# Minibinder design against an antibiotic biosynthesis monooxygenase

The target is an antibiotic biosynthesis monooxygenase from the Terrabacteria group.

Target sequence: MYTVMNRIEVTEGMAEGFEKGFSASMNATLPGVPGLLRSTLLRPAKPGQPYVSVMEFTDEDAFRAWMGSESFRAAHKGAAENPTTGASVVETFDTVTEIAG

Starting binder sequence: DREVLEALKREAERIADRAQRRMRRVNRGEEVSEEDIREIIDALSRLIDALYEFLARNGEEKERRQANSMINYAKMMYDYFETELRRLRERRRQ

The predicted pose of the binder on its target:
Amino acid sequence: MYTVMNRIEVTEGMAEGFEKGFSASMNATLPGVPGLLRSTLLRPAKPGQPYVSVMEFTDEDAFRAWMGSESFRAAHKGAAENPTTGASVVETFDTVTEIAG
Amino acid sequence: DREVLEALKREAERIADRAQRRMRRVNRGEEVSEEDIREIIDALSRLIDALYEFLARNGEEKERRQANSMINYAKMMYDYFETELRRLRERRRQ
Repeated sequence: MYTVMNRIEVTEGMAEGFEKGFSASMNATLPGVPGLLRSTLLRPAKPGQPYVSVMEFTDEDAFRAWMGSESFRAAHKGAAENPTTGASVVETFDTVTEIAG
Repeated sequence: DREVLEALKREAERIADRAQRRMRRVNRGEEVSEEDIREIIDALSRLIDALYEFLARNGEEKERRQANSMINYAKMMYDYFETELRRLRERRRQ
């Protein structure tokens, strides 16, 4: 399993708009993406922490296929039209251990 | 300046089109030369540099957020091709 974490700075005062817009984009662009197992938007629990978008793919190639897709392009276009964010950092991970509860 | 940002938006869209066409070729298993990969990396690097220059000169909050959005996506595409370049070089070493 290949996990993509996008750590997103959200401008103070824009949290509600960011959450609505980002969630709407997720709902509009992500259902049916091949190899996408789950996508989650995480609100920071403490001041000073970023939002985190977590995408879980079957493998790295599924993530790379998504980046070449219209889904990726549509998400970018929507974000640019109603920007609520500052900088973001994308980090990627292979799963070492998984425990199902 | 609004005119500068609109020009950068158009350039970013053109580069994204080129980048995604090459991504789809790579994803289909088509041969993409190291030169083709470097060309896109260079184009994305120049775009990112221009966007950071825009940020350094402009204080208008909405325009700054638009520039950051473009930087964020350009960096993701840049990382895609940096990874492909590494994969290609690893295959050639062995």

Every structure and effect here is computed rather than measured, with outcomes reflecting how a prediction model rates the interface.

## Trial 1: Ser69 to Asp, Glu84 to Asp

With these swaps in the binder's third helix, predicted recognition of the target is far poorer, so the starting design remains the parent. Asp69 gains a hydrogen bond to target Thr85, but puts a charge where serine grazed target His76, Ala79 and Ala80, a largely nonpolar patch. Asp84, one carbon shorter than glutamate, loses the salt bridge to target Arg64. Either change could be costly.

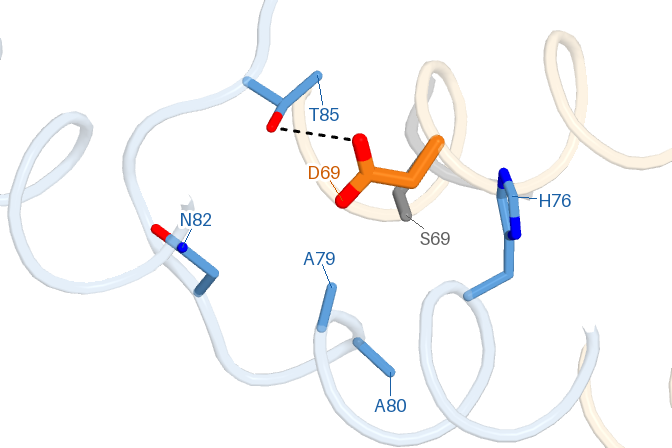
Ser69 to Asp near target His76, Ala79, Ala80 and Thr85, with the old side chain gray, the new one orange and target residues blue. Only one of the repeated predictions is pictured each time, with dashes for its possible hydrogen bonds; the text counts only contacts that most of the models share.

## Trial 2: Asp17 to Glu, Tyr80 to Val

The takeaway for this pair is that predicted binding deteriorates sharply. In the parent, Asp17 on the first helix forms a salt bridge with target Arg73, and Tyr80 on the third lies against target Arg64 and Met67. The model cannot place the variant reliably, so its contacts are unknown. Glutamate preserves the charge, making the lost aromatic ring the likelier cause.

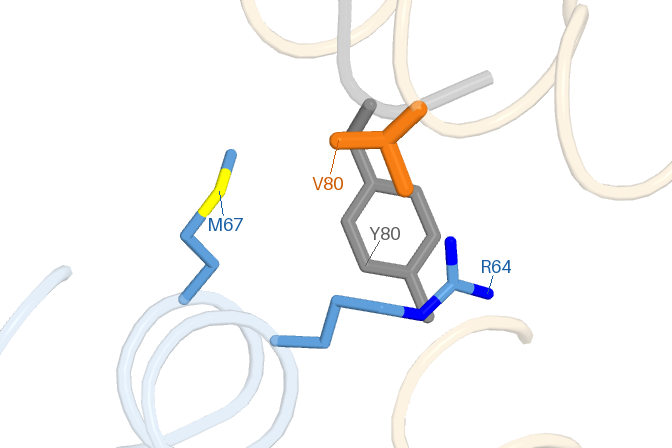
Tyr80 to Val beside target Arg64 and Met67.

## Trial 3: Gln20 to Phe, Arg87 to His

These swaps appear inconsequential for predicted binding, and neither is kept. On the first helix, Phe20 trades glutamine's hydrogen bonds to the backbone of target Met67 and Ser69 for packing on target Gly68 and Ser69. His87, late in the third helix, gives up arginine's salt bridges to target Glu60 and Asp61. Both swaps may be harmless, or a gain may offset a loss.

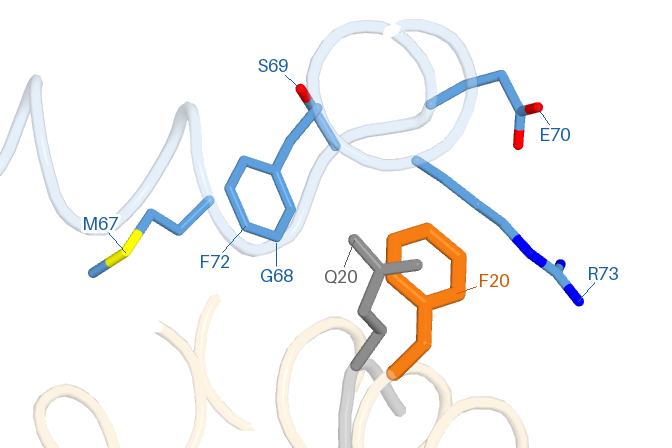
Gln20 to Phe near target Met67, Gly68, Ser69 and Arg73.

## Trial 4: Asn68 to His, Ser69 to Val

Per the model, binding after these swaps moves upward, and the variant becomes the parent. His68 extends asparagine's contact with target Gly86 along the strand to Ala87. Val69 settles against target Ala79 and Ala80, which serine only brushed. A compact hydrophobic side chain plausibly suits those methyl groups, though the gain cannot be assigned to either swap alone.

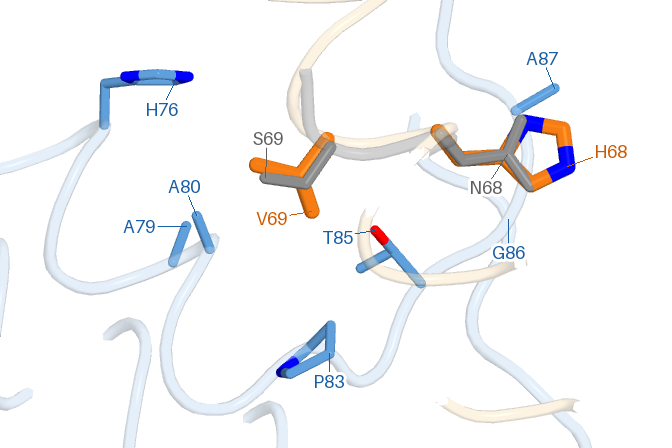
Ser69 to Val and Asn68 to His near target Ala79, Ala80, Gly86 and Ala87.

## Trial 5: Arg24 to Gln, Asn72 to His

This variant's predicted affinity is seemingly about the same as the parent's, and it is set aside. Gln24, on the first helix, keeps arginine's hydrogen bond to the backbone of target Gly68 but not its packing there. His72, on the third, hydrogen-bonds to target Ser88 as asparagine did. Preserving both polar links may explain the unchanged result.

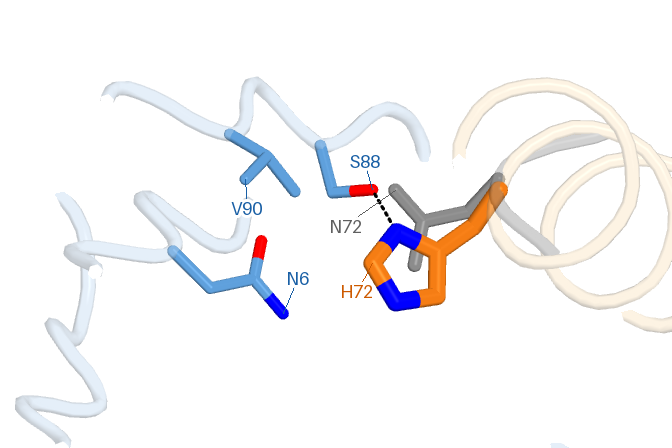
Asn72 to His beside target Asn6, Ser88 and Val90.

## Trial 6: Val69 to Phe, Tyr73 to Trp

For this variant, the predicted strength of binding shrinks. Phe69 reaches past the two target alanines to His76 and Pro83, while Trp73, a helical turn away, adds target Arg73 to tyrosine's partners, Phe72 and His76. Meanwhile, binder Lys62 loses contact with target Pro83. The larger rings touch more residues, but may keep the third helix from seating as well.

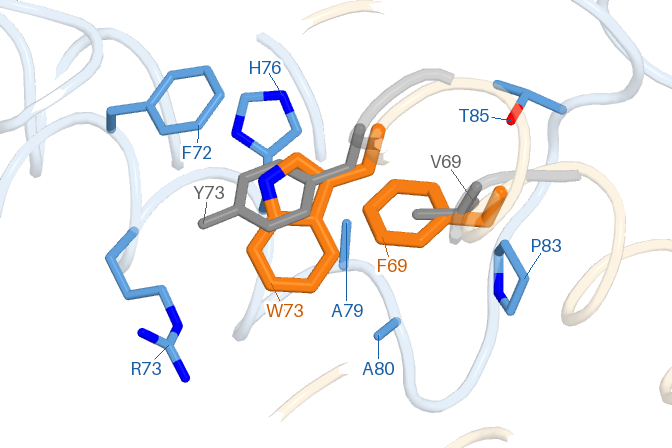
Val69 to Phe and Tyr73 to Trp against target Phe72, His76, Ala79 and Ala80.

## Trial 7: Met76 to Leu, Met77 to His

With these third-helix swaps, predicted recognition is intact, and the parent stays. Leu76 retains methionine's contacts with target Phe72 and Val90 but no longer reaches Phe63. His77 lies against target Phe72, as methionine did. Leucine apparently supplies enough nonpolar surface for this hydrophobic cluster. Binder Asp17 also loses its salt bridge to target Arg73, at no evident net cost.

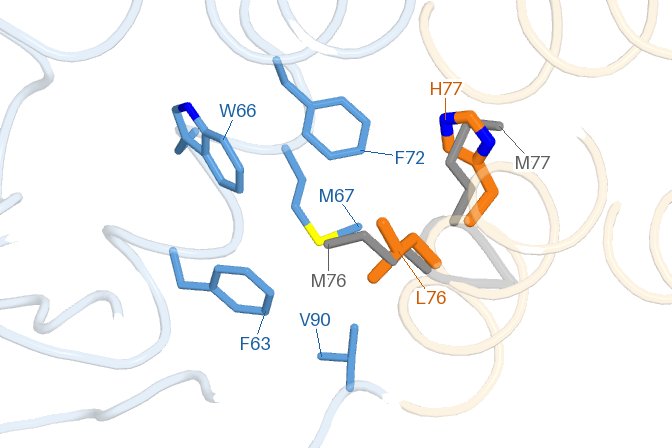
Met76 to Leu and Met77 to His near target Phe63, Phe72 and Val90.

## Trial 8: Asn27 to Tyr, Val69 to Trp

The takeaway here is that modelled binding deteriorates. Tyr27, on the first helix, exchanges a hydrogen bond to the backbone of target Arg64 for packing on target Ala65 and Gly68. Trp69 spreads beyond valine's footprint to target His76 and Pro83, and binder Gln20 and Arg24 lose their hydrogen bonds to the target backbone. As in trial 6, position 69 may be overfilled, though Tyr27 could contribute.

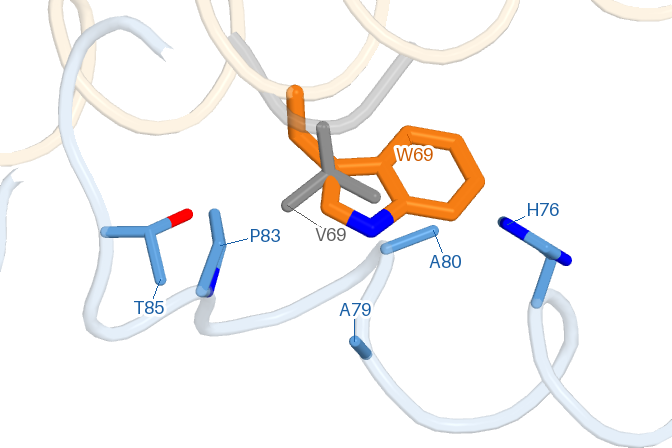
Val69 to Trp beside target His76, Ala79, Ala80 and Pro83.

## Trial 9: Val26 to Ile, Arg65 to Tyr

This pair appears detrimental to predicted binding. Ile26, on the first helix, only skims target Arg64, just as valine did. Arg65, early in the third, lies along target Met14 and the Pro83 to Thr85 loop, hydrogen-bonding to the Pro83 backbone. Tyr65 bonds to target Thr11 instead and leaves Met14 and Thr84. A rigid ring probably follows this loop less well than a long, flexible side chain.

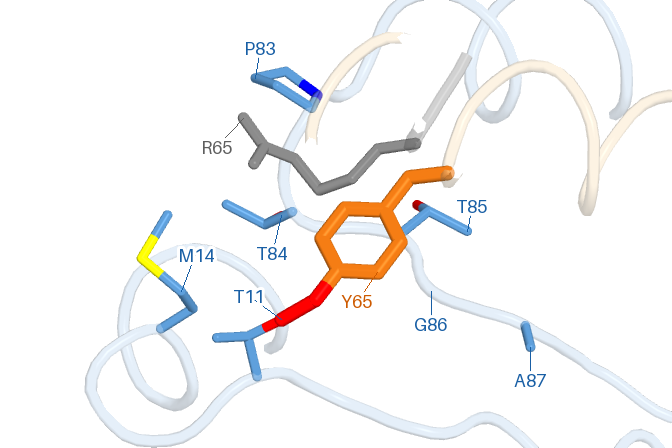
Arg65 to Tyr near target Thr11, Met14, Pro83 and Thr85.

## Trial 10: Tyr73 to His, Tyr80 to Arg

Per the model, binding after these swaps moves steeply downward. His73 still touches target Phe72 and His76, with a smaller, more polar ring. Arg80 keeps tyrosine's packing partners, target Arg64 and Met67, but brings a positive charge close to that arginine. Repulsion is a plausible cause, and the first helix also loses hydrogen bonds to the target backbone.

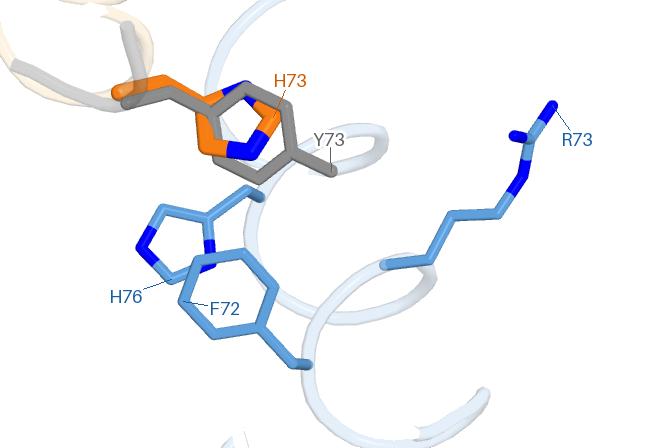
Tyr73 to His beside target Phe72, Arg73 and His76.

## Trial 11: Ala16 to Gly, Lys62 to Val

The computed affinity seems about the same as the parent's, so neither swap is adopted. Gly16 gives up alanine's faint contact between the first helix and target Arg73. Val62, on the third helix, hardly reaches target Pro83, against which lysine rested. Both positions look peripheral to the interface.

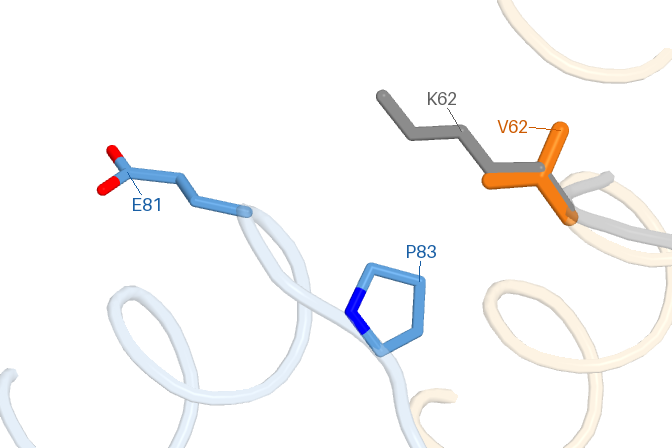
Lys62 to Val near target Glu81 and Pro83.

## Trial 12: Met76 to Glu, Arg87 to Leu

For this variant, the modelled strength of binding shrinks. Glu76 gains a hydrogen bond to target His76, but loses target Phe63 and places a carboxylate against Phe72 and Val90. Leu87 abandons the salt bridges to target Glu60 and Asp61. Since trial 3 loses those bridges without a net penalty, charge in the hydrophobic cluster is the stronger suspect.

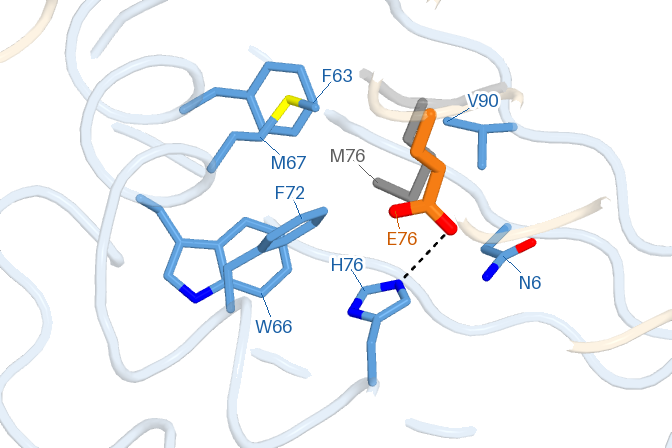
Met76 to Glu among target Phe63, Phe72, His76 and Val90.

## Trial 13: Gln20 to Phe, Asn72 to His

With these swaps, predicted recognition is better, and this variant becomes the parent. Phe20 loses glutamine's hydrogen bonds to the target backbone but covers target Gly68, Ser69, Glu70 and Arg73, where glycine leaves room for a flat ring. His72 retains the hydrogen bond to target Ser88, and binder Asn27 shifts its bonding from target Arg64 to the backbone of Ala65 and Gly68. Each swap appears earlier in a neutral pair, so the benefit may depend on context.

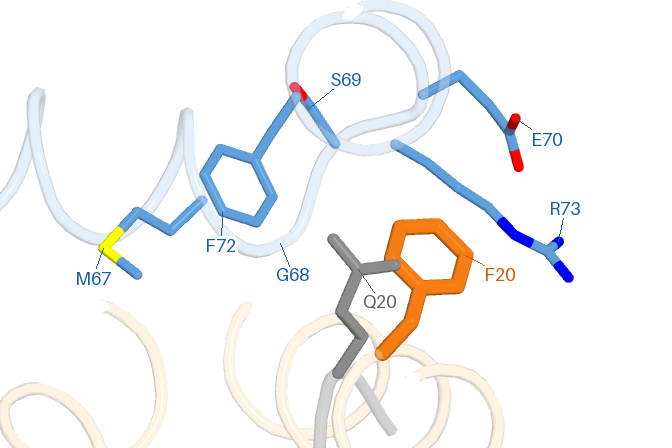
Gln20 to Phe against target Gly68, Ser69, Glu70 and Arg73.

## Trial 14: Gln66 to Met, Tyr80 to Ala

The takeaway for these swaps is that predicted binding deteriorates severely. Met66, on the third helix, adds target Ala80 to glutamine's contact with Pro83. Binder Ala80 keeps the backbone hydrogen bond to target Arg64 and still touches Met67, but no longer packs against the arginine. Together with trial 2, this suggests that a small side chain cannot replace the ring.

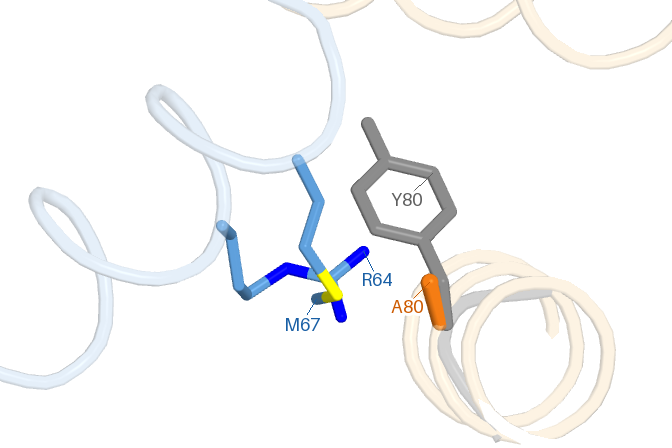
Tyr80 to Ala beside target Arg64 and Met67.

## Trial 15: Glu61 to Asn, Tyr73 to His

This pair appears detrimental to modelled binding. Asn61, on the third helix, drops only a glancing contact with target Thr11. His73 stays against target Phe72 and His76, but loses tyrosine's contact with Ala79 and its hydrogen bond to the Ala75 backbone. The shorter reach at position 73 probably matters more.

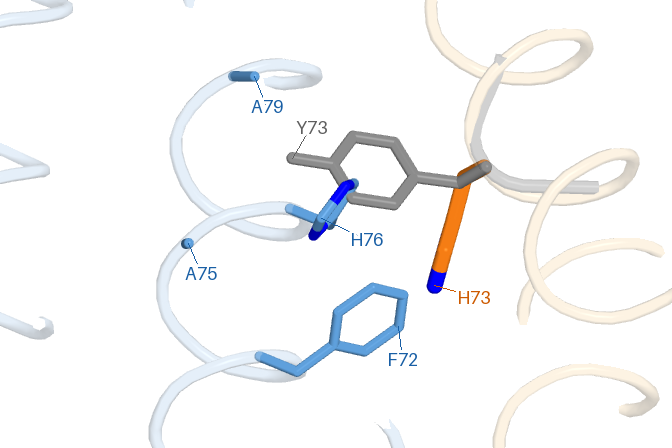
Tyr73 to His near target Phe72, Ala75, His76 and Ala79.

## Trial 16: Arg65 to Leu, Met76 to Asn

Per the model, binding after these swaps moves downward. Leu65 keeps arginine's packing on target Met14 and the nearby loop, but cannot hydrogen-bond to the Pro83 backbone. Short, polar Asn76 largely withdraws from target Phe63, Met67, Phe72 and Val90, all of which methionine contacts. Both losses could contribute.

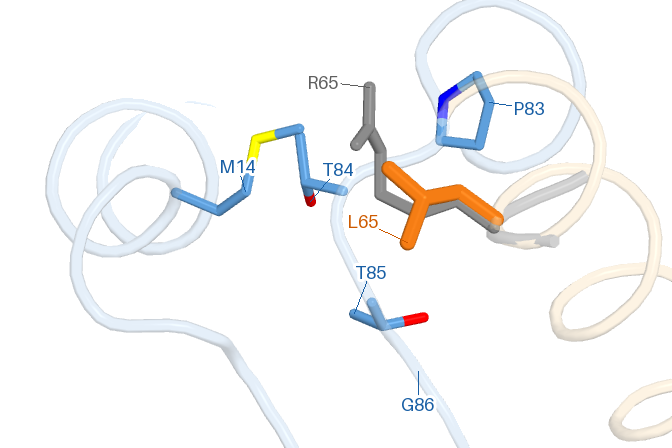
Arg65 to Leu beside target Met14, Pro83, Thr84 and Thr85.

## Trial 17: Gln66 to Met, Tyr80 to Trp

Seemingly, this variant's predicted affinity matches the parent's, and the parent is retained. Met66 again touches target Ala80 as well as Pro83. Trp80 preserves tyrosine's contacts with target Arg64 and Met67 and adds a hydrogen bond to the Arg64 backbone. This variant differs from that of trial 14 only at position 80, which ties the large drop there to alanine. An aromatic face likely suits the target's long arginine and methionine side chains.

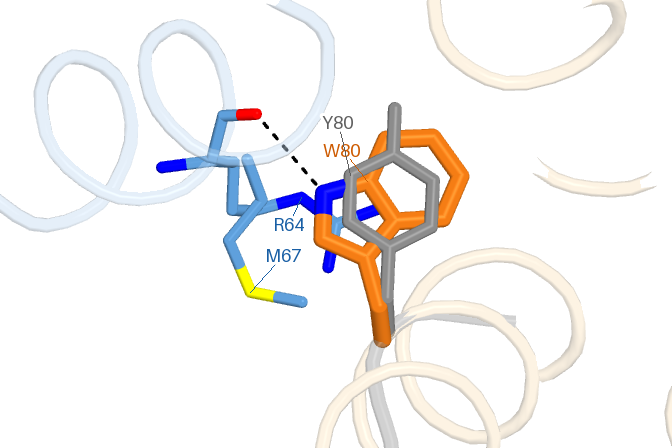
Tyr80 to Trp beside target Arg64 and Met67.

## Trial 18: Arg65 to Tyr, Tyr73 to Met

For this variant, the expected strength of binding shrinks. Tyr65 keeps arginine's packing partners, but again hydrogen-bonds to target Thr11 in place of the Pro83 backbone. Met73 touches only target His76, losing Phe72, Ala79 and the bond to Ala75. Either lost hydrogen bond, or the reduced packing, may be responsible.

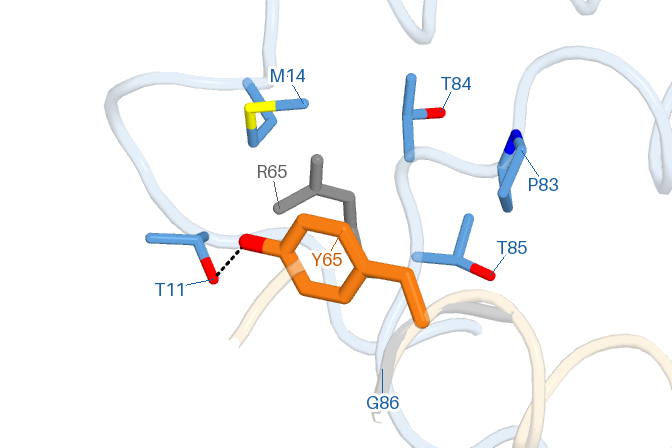
Arg65 to Tyr near target Thr11, Met14, Pro83 and Thr84.

## The best design

The variant from trial 13 is the best overall, with a confidently modelled interface and better predicted binding than the start. It carries Gln20 to Phe, Asn68 to His, Ser69 to Val and Asn72 to His.

Final binder sequence: DREVLEALKREAERIADRAFRRMRRVNRGEEVSEEDIREIIDALSRLIDALYEFLARNGEEKERRQAHVMIHYAKMMYDYFETELRRLRERRRQ

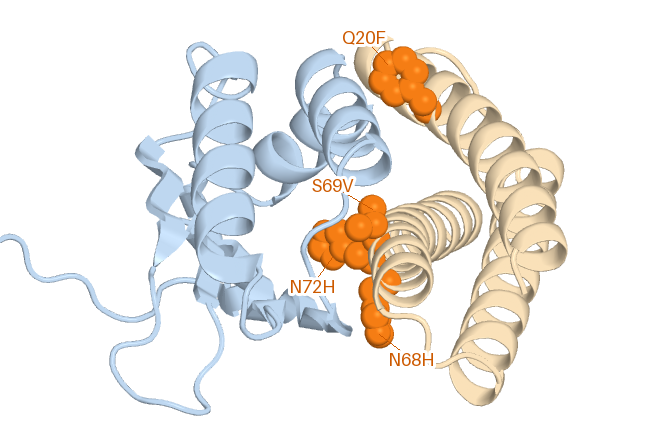
The final complex, with the target pale blue, the binder pale orange and side chains that differ from the start as orange spheres.

## What the target wants

The predictions favor an interface carried mainly by the binder's third helix, though paired swaps make most single-position preferences inferences. Position 80 needs a large aromatic, tyrosine or tryptophan, against target Arg64 and Met67. Position 76 suits methionine or leucine beside target Phe72 and Val90. Tyr73 along the target helix and Arg65 at the Pro83 loop are worth keeping, since every variant replacing either fares worse.

The favored design also has compact Val69 against target Ala79 and Ala80, His68 and His72 along the target strand, and Phe20 from the first helix over target Gly68. Glu84 keeps its salt bridge to target Arg64, while binder positions 16, 24, 62, 66 and 77 look more forgiving.

The predictions argue against small or positively charged residues at binder position 80, polar or acidic ones at 76, and a negative charge or bulky ring at 69. Touching more of the target is not enough: side chains appear to do best when their size and polarity match the surface they face.